Engineer: The target is the Clp protease protein ClpS from a Lentimicrobiaceae bacterium: MGTKEKTSVTPEVVEKEADLKNLILYNDDYNTFDFIIDSLVEVCGHDHNQAENCAIIAHHKGKCHIKKGNMDVIRPIYVEMTNRQITVEIV

The starting nanobody, numbered sequentially along its chain, is: QVQLVESGGGLVQAGGSLRLSCAASGRTDIIKAMGWFRQAPGKEREFVAAIKSSDGSTYYADSVKGRFTISRDNAKNTVYLQMNSLKPEDTAVYYCAALNNPRFTRSEYNYAYWGQGTQVTVSS

This is the structural model for those sequences.
């Protein structure tokens, strides 16, 4: 009889960890820093310092991680950012 | 902001052909690519084909290359999927999807708008 029921990882817990997605912001040539920062605050829930740092990192390194979560959290953010013509990717 | 409506699904014998249509409406100016995904019972949704709005470049899954052709009528904001030499393995619900991101991708997660799907059934 192996393990007790209460010591095993449930499928739901394992699936939630495996289902976490990452939202990546990419540098673009036509959105202003202010517009990107405002959008990170308004849509992704960043505070202003976090948003400013991400915009700077995307500018200098080409991309920046901006949010991690399950798809229910990530997808609405992805849709709104892309509607604003901000280049993001779900990984 | 974008609505997609598929049509053209149905029942067809193996070796036959169908043409699917997907009409886009709403904010079609933000669409960078349109394409097709499919989902067979008990399987993950998979990429089938896409066409980019900017230059008309086409992309196909290996499983359909040479048998399926995607095309676009820009005046009608409509894409078509011509499916030839159909196999029972092509049986699935076919979904039209739109990408409003300048980075092209085959990943379903990055397609922002989806139709409700149309059933294609290929009998042996």
């Amino acid at each position: 009889m192996g393990t007790k029921e209460k010591t095993s990882v449930t499928p739901e817990v394992v699936e939630k960890e495996a289902d976490l997605k990452n939202l990546i912001l990419y540098n673009d040539d036509y959105n202003t820093f202010d517009f990107i920062i405002d959008s990170l605050v308004e849509v992704c829930g960043h505070d202003h310092n976090q948003a400013e740092n991400c915009a700077i990192i995307a500018h200098h390194k080409g991309k920046c991680h901006i949010k991690k979560g399950n798809m229910d959290v990530i997808r609405p953010i992805y849709v709104e950012m892309t509607n604003r013509q901000i280049t993001v990717e779900i990984v | 902001q974008v609505q997609l409506v598929e049509s053209g699904g149905g029942l067809v014998q193996a070796g036959g052909s169908l043409r699917l249509s997907c009409a886009a409406s709403g904010r079609t100016d933000i669409i960078k690519a349109m394409g097709w995904f499919r989902q067979a019972p008990g399987k993950e949704r998979e990429f089938v084909a896409a066409i980019k709005s900017s230059d008309g470049s086409t992309y196909y899954a290996d499983s359909v290359k040479g048998r399926f052709t995607i095309s676009r009528d820009n005046a009608k904001n409509t894409v078509y999927l011509q499916m030839n030499s159909l196999k029972p393995e092509d049986t699935a619900v076919y979904y039209c999807a739109a990408l409003n991101n300048p980075r092209f991708t085959r990943s379903e997660y990055n397609y922002a708008y989806w139709g409700q799907g149309t059933q294609v059934t290929v009998s042996s």

Where do they meet?

Analyst: The site spans the target's helical stretch from Met71 to Asn83, a loop at Gln85 to Thr87, and strand residues Tyr26 and Val88 to Ile90. The nanobody reaches it mainly through CDR3. All the structures and binding effects here come from computation rather than measurement.

Engineer: What happens with the CDR3 replacements N101M and N110Y?

Analyst: The design is predicted to bind much more weakly. Both asparagines hydrogen-bond to the target's Tyr78, and to its strand backbone at Val88 and Ile90 respectively. Larger, greasier side chains may not manage that, but the variant has no reliable placement to inspect.

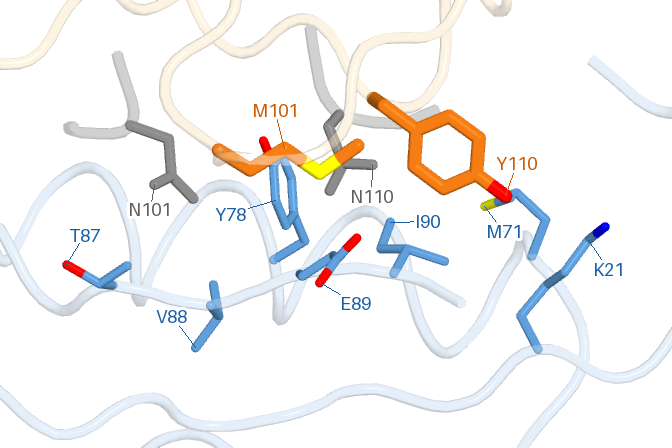
N101M and N110Y near the target's Tyr78, Val88 and Ile90, with old side chains gray, new ones orange and target residues blue. Only one of the repeated predictions is pictured each time, with dashes for its possible hydrogen bonds; a bond that most other predictions lack is treated as absent in the text.

Engineer: And K32N in CDR1 with P102N in CDR3?

Analyst: This pair is predicted to bind much more tightly and becomes the running best. Lys32 only grazes the target's Gln85, and Asn32 has no consistent partner. Pro102 brushes the target's Thr87, whereas the amide of Asn102 lets it hydrogen-bond to the target's Thr87 and Tyr30. Those bonds may help, though either replacement could contribute.

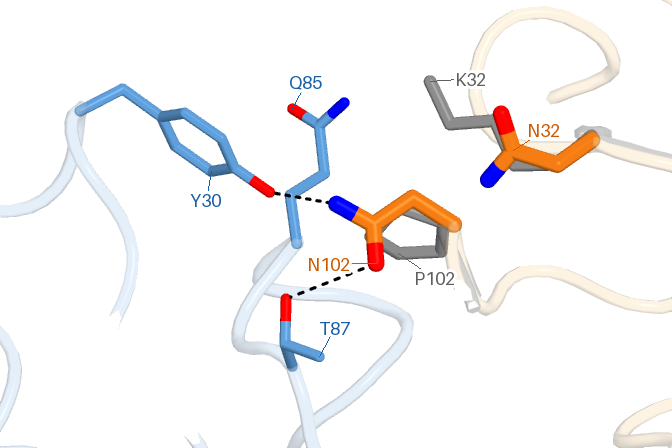
K32N and P102N beside the target's Tyr30, Gln85 and Thr87.

Engineer: How about R103K and Y111N, both in CDR3?

Analyst: Predicted binding is far weaker, with no dependable pose. Arg103 lies against the target's Tyr26 and Thr87, and Tyr111 bonds through its backbone to the target's Arg75. Lysine keeps the charge but lacks arginine's flat guanidinium group, which may matter beside an aromatic ring.

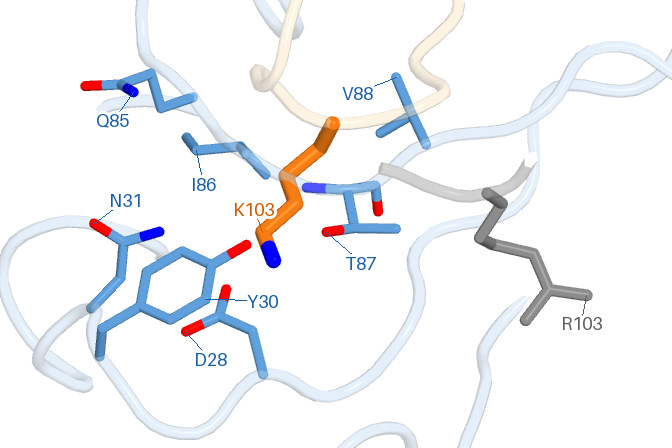
R103K, with the variant laid onto the earlier pose, near the target's Tyr30, Gln85 and Thr87.

Engineer: What about N100E and Y113T, toward opposite ends of CDR3?

Analyst: They leave the design predicted to bind much more weakly. Asn100 rests on the target's Thr82, and both it and Tyr113 hydrogen-bond to the target's Asn83. Glu100, whose carboxylate cannot donate a hydrogen bond, hardly reaches either, and the short Thr113 loses touch. CDR1 also gives up contacts with the target's Asn83 and Gln85.

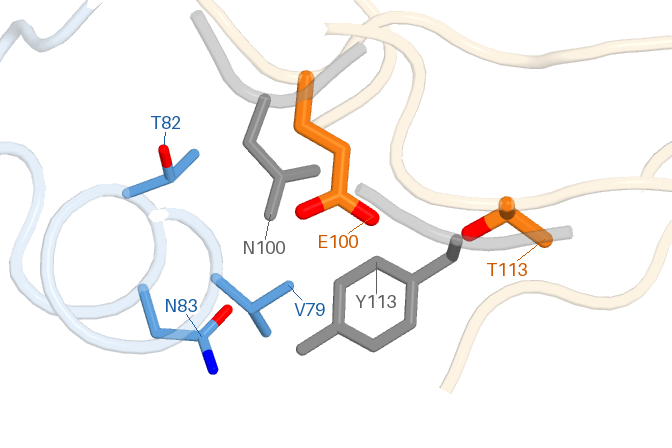
N100E and Y113T by the target's Val79, Thr82 and Asn83.

Engineer: Suppose the step is I30L in CDR1 with Y109K in CDR3.

Analyst: Much weaker binding is predicted, and the pose becomes uncertain. The binder's Ile30 sits against the target's Asn83 and Gln85, while Tyr109 covers the target's Lys21 and Met71. A lysine there could be repelled by Lys21, although the reshaped residue 30 may share responsibility.

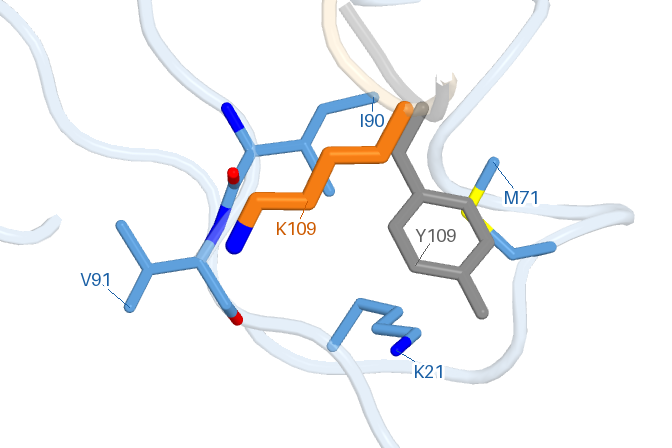
Y109K, with the variant laid onto the earlier pose, near the target's Lys21, Met71 and Ile90.

Engineer: What do T105S and N110Q do in CDR3?

Analyst: The result is predicted to bind more tightly, so both carry forward. Neither threonine nor serine at 105 holds a contact. Gln110 keeps Asn110's hydrogen bonds to the target's Tyr78 and Ile90 backbone, but leans on Glu89 in place of Tyr78, still touching Ile90. The binder's Ala112 also settles against the target's Val79. The longer amide plausibly fits the strand better.

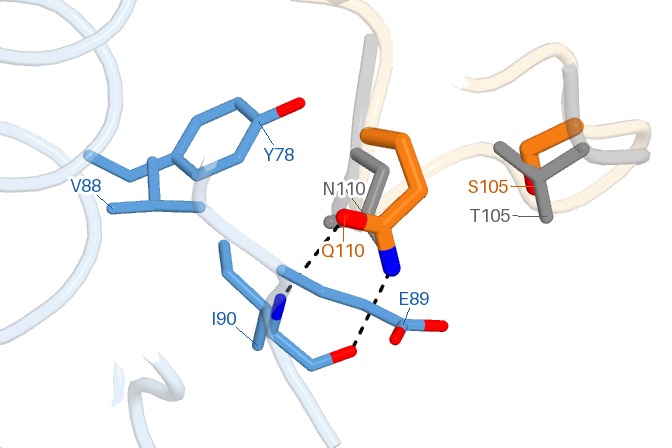
N110Q and T105S, with the target's Tyr78, Glu89 and Ile90.

Engineer: And N102P, restoring the proline, together with Y109V?

Analyst: The running best changes again, as this design is predicted to bind much more tightly. Pro102 exchanges the asparagine's hydrogen bond to the target's Thr87 for packing against Gln85 and Ile86. Val109 gives up tyrosine's contacts with the target's Lys21 and Met71, stays against Ile90 and makes a backbone bond to Arg75.

Ala112 loses its own bond to that arginine, and Gln110 its packing with the target's Ile90. However, the binder's Asn32 and the backbones of Ile30 and Asn100 now all hydrogen-bond to the target's Gln85. A rigid proline and compact valine may together seat the loops better.

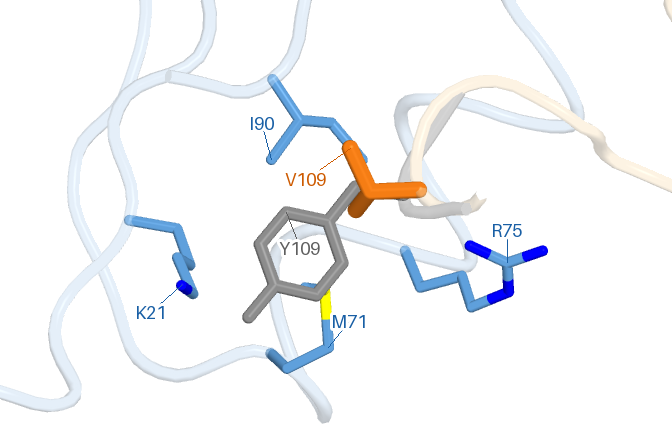
Y109V among the target's Lys21, Met71, Arg75 and Ile90.

Engineer: What comes of P102I with Y111F?

Analyst: It is predicted to bind far more weakly, and the nanobody shifts position. Ile102 lacks proline's packing against the target's Gln85 and Ile86, Phe111 lacks the backbone bond to Arg75, and the three hydrogen bonds to Gln85 disappear. Losing proline's constraint or tyrosine's hydroxyl might alter the loop's shape.

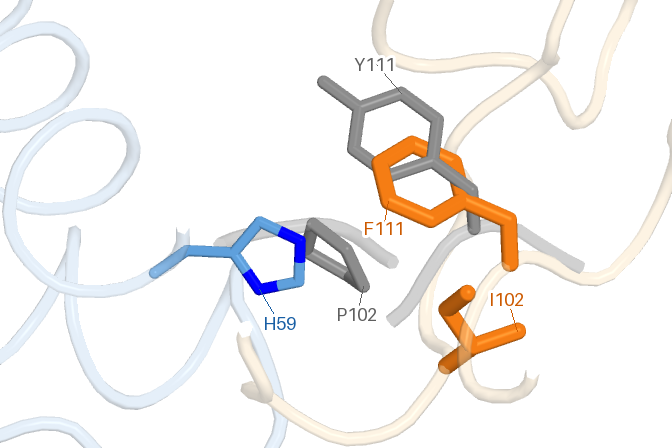
P102I and Y111F, with the old binder laid onto the new pose and the target's His59 drawn.

Engineer: How does K52R in CDR2 fare alongside V109D?

Analyst: The pair is predicted to bind more weakly. Residue 52 stays off the target either way. Asp109 keeps the backbone bond to the target's Arg75, forms a salt bridge with Lys21 and touches Met71, but leaves Ile90, which Gln110 now contacts. Pro102 loses the target's Ile86. The salt bridge may not repay the cost of placing a charge by hydrophobic residues.

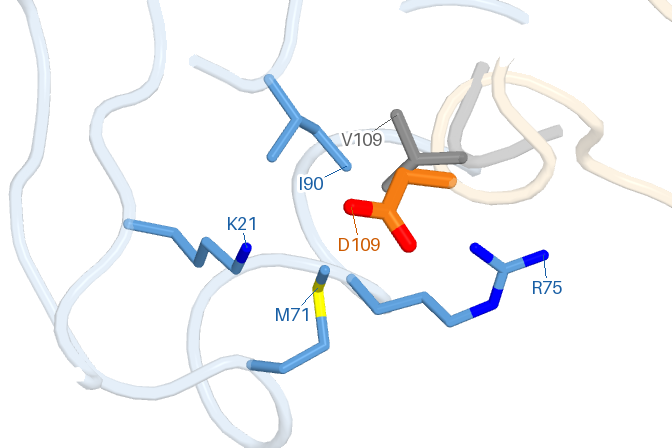
V109D beside the target's Lys21, Met71, Arg75 and Ile90.

Engineer: And N101S with V109L?

Analyst: Weaker binding is the prediction. Ser101 appears too short to reproduce Asn101's hydrogen bonds to the target's Tyr78 and Val88 backbone, or its packing against Thr82. Leu109 still meets the target's Ile90 but drops the Arg75 bond. Despite some new contacts elsewhere, the three bonds to the target's Gln85 are gone.

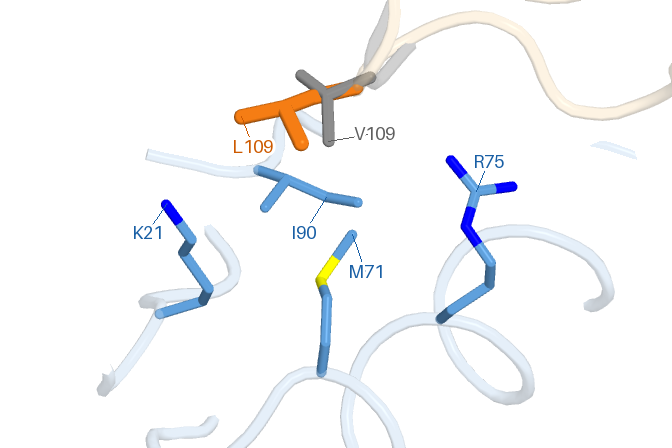
V109L near the target's Met71, Arg75 and Ile90.

Engineer: What if R103H is paired with Y111Q?

Analyst: The variant is predicted to bind much more weakly and finds no convincing placement. In the running best, Arg103 adds to its packing a hydrogen bond with the target's Tyr26 and a salt bridge with Glu89. Histidine, shorter and mostly neutral, is unlikely to supply both. Residue 111 also loses its aromatic ring, so the cause is ambiguous.

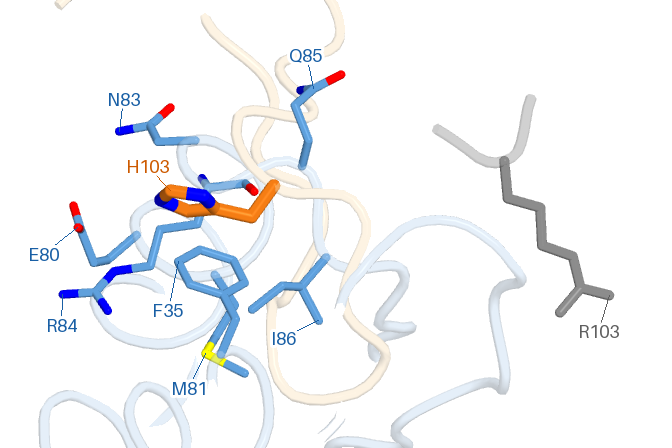
R103H, with the variant laid onto the earlier pose, near the target's Phe35, Arg84 and Gln85.

Engineer: And R103G with V109L?

Analyst: Those bring a large drop in predicted binding. Glycine has no side chain, and all of Arg103's contacts vanish. Leu109 here keeps valine's contacts and adds the target's Met71, which suggests the missing arginine matters more. The three bonds to the target's Gln85 also break, despite new contacts with Asn83 and Gln85.

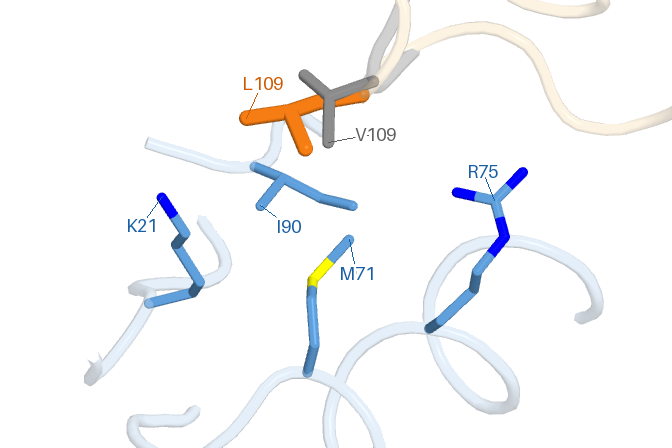
V109L with the target's Lys21, Met71, Arg75 and Ile90.

Engineer: What about replacing two CDR3 tyrosines, with Y111K and Y113V?

Analyst: That design is predicted to bind far more weakly, with no trustworthy pose. Tyr111's backbone bonds to the target's Arg75, so lysine could bring like charges together. Valine has no hydroxyl to take over Tyr113's hydrogen bond to the target's Asn83.

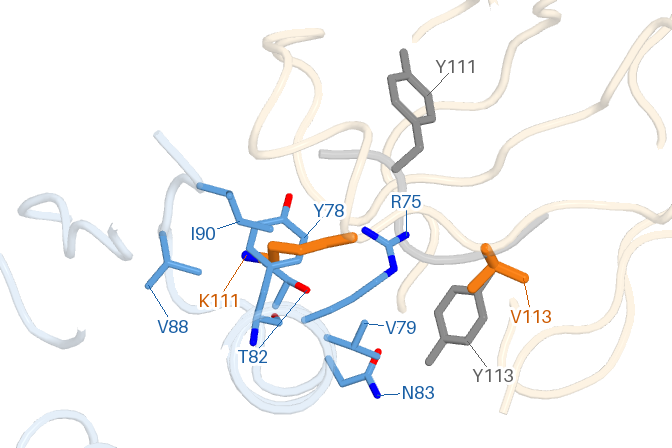
Y111K and Y113V, with the variant laid onto the earlier pose, near the target's Arg75, Tyr78 and Asn83.

Engineer: How do N101K and A112V turn out?

Analyst: Together they are predicted to bind much more weakly. Lys101 retains the bond to the target's Val88 backbone but loses Tyr78 and Thr82. Val112 extends alanine's contact with the target's Val79 to those same two residues, while the binder's Ile30 and Asn32 lose their bonds to the target's Gln85. The added bulk may crowd the helix.

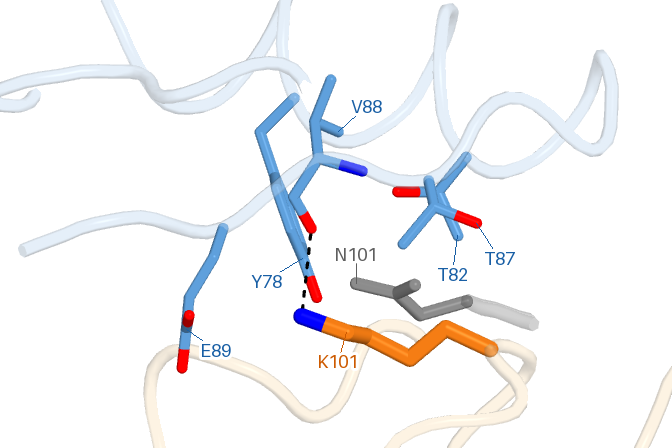
N101K by the target's Tyr78, Thr82 and Val88.

Engineer: And P102A with Q110N, which restores the asparagine?

Analyst: Predicted binding falls sharply. Ala102 loses proline's packing and merely skims the target's Thr87. Asn110 still bonds to the target's Ile90 backbone and rests against Tyr78, but loses glutamine's side-chain bond to that tyrosine and its contact with Glu89. The three bonds to the target's Gln85 go too, perhaps because the loop sits differently.

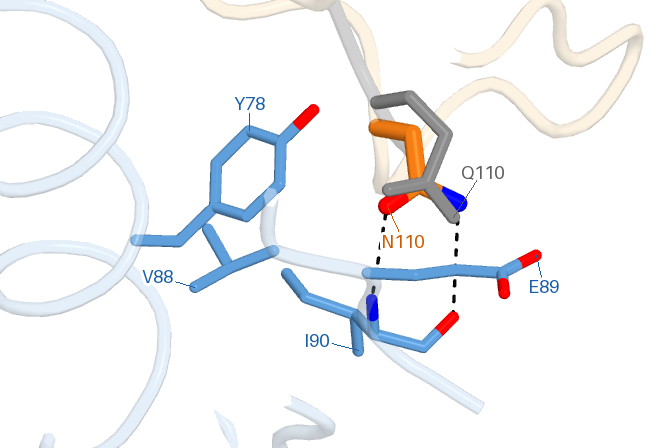
Q110N beside the target's Tyr78, Glu89 and Ile90.

Engineer: What about L99F, at the base of CDR3, with R103G?

Analyst: This is predicted to bind much more weakly, and its placement is unresolved. Leu99 only just meets the target's Tyr78. Removing Arg103's salt bridge and packing could explain the loss, so little can be said about phenylalanine.

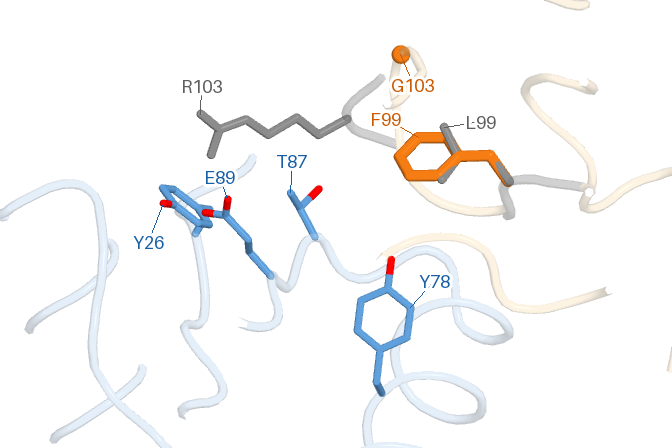
R103G and L99F, with the variant laid onto the earlier pose, near the target's Tyr26, Tyr78 and Glu89.

Engineer: Which design comes out best overall?

Analyst: The one carrying K32N, T105S, Y109V and N110Q, with Pro102 restored. It has a confidently modelled interface and is predicted to bind much more tightly than the start. Its sequence is: QVQLVESGGGLVQAGGSLRLSCAASGRTDIINAMGWFRQAPGKEREFVAAIKSSDGSTYYADSVKGRFTISRDNAKNTVYLQMNSLKPEDTAVYYCAALNNPRFSRSEVQYAYWGQGTQVTVSS

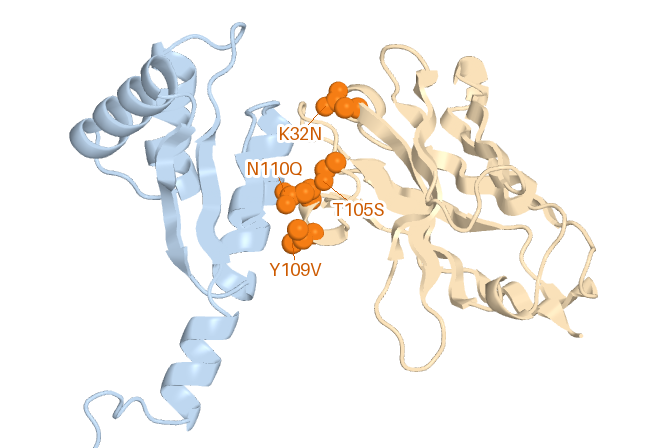
The whole final complex, with the target pale blue, the binder pale orange and side chains that differ from the start as orange spheres.

Engineer: So what does this target want from a binder?

Analyst: Replacements came in pairs, so individual preferences are inferred. The predictions favor amides at 100, 101 and 110 to hydrogen-bond with the target's helix and strand, with the longer glutamine at 110. They favor Arg103 against the target's Tyr26 and Glu89, compact Val109 on Ile90, small Ala112 on Val79, and tyrosines at 111 and 113. With Val109 present, they favor Pro102 beside the target's Gln85, which the binder's Ile30, Asn32 and Asn100 all engage.

They disfavor replacing Arg103 or Tyr111, changing the size of Asn101, and putting a charge at 100 or 109. New local contacts are worth little in these predictions when the hydrogen bonds around the target's Gln85 are lost.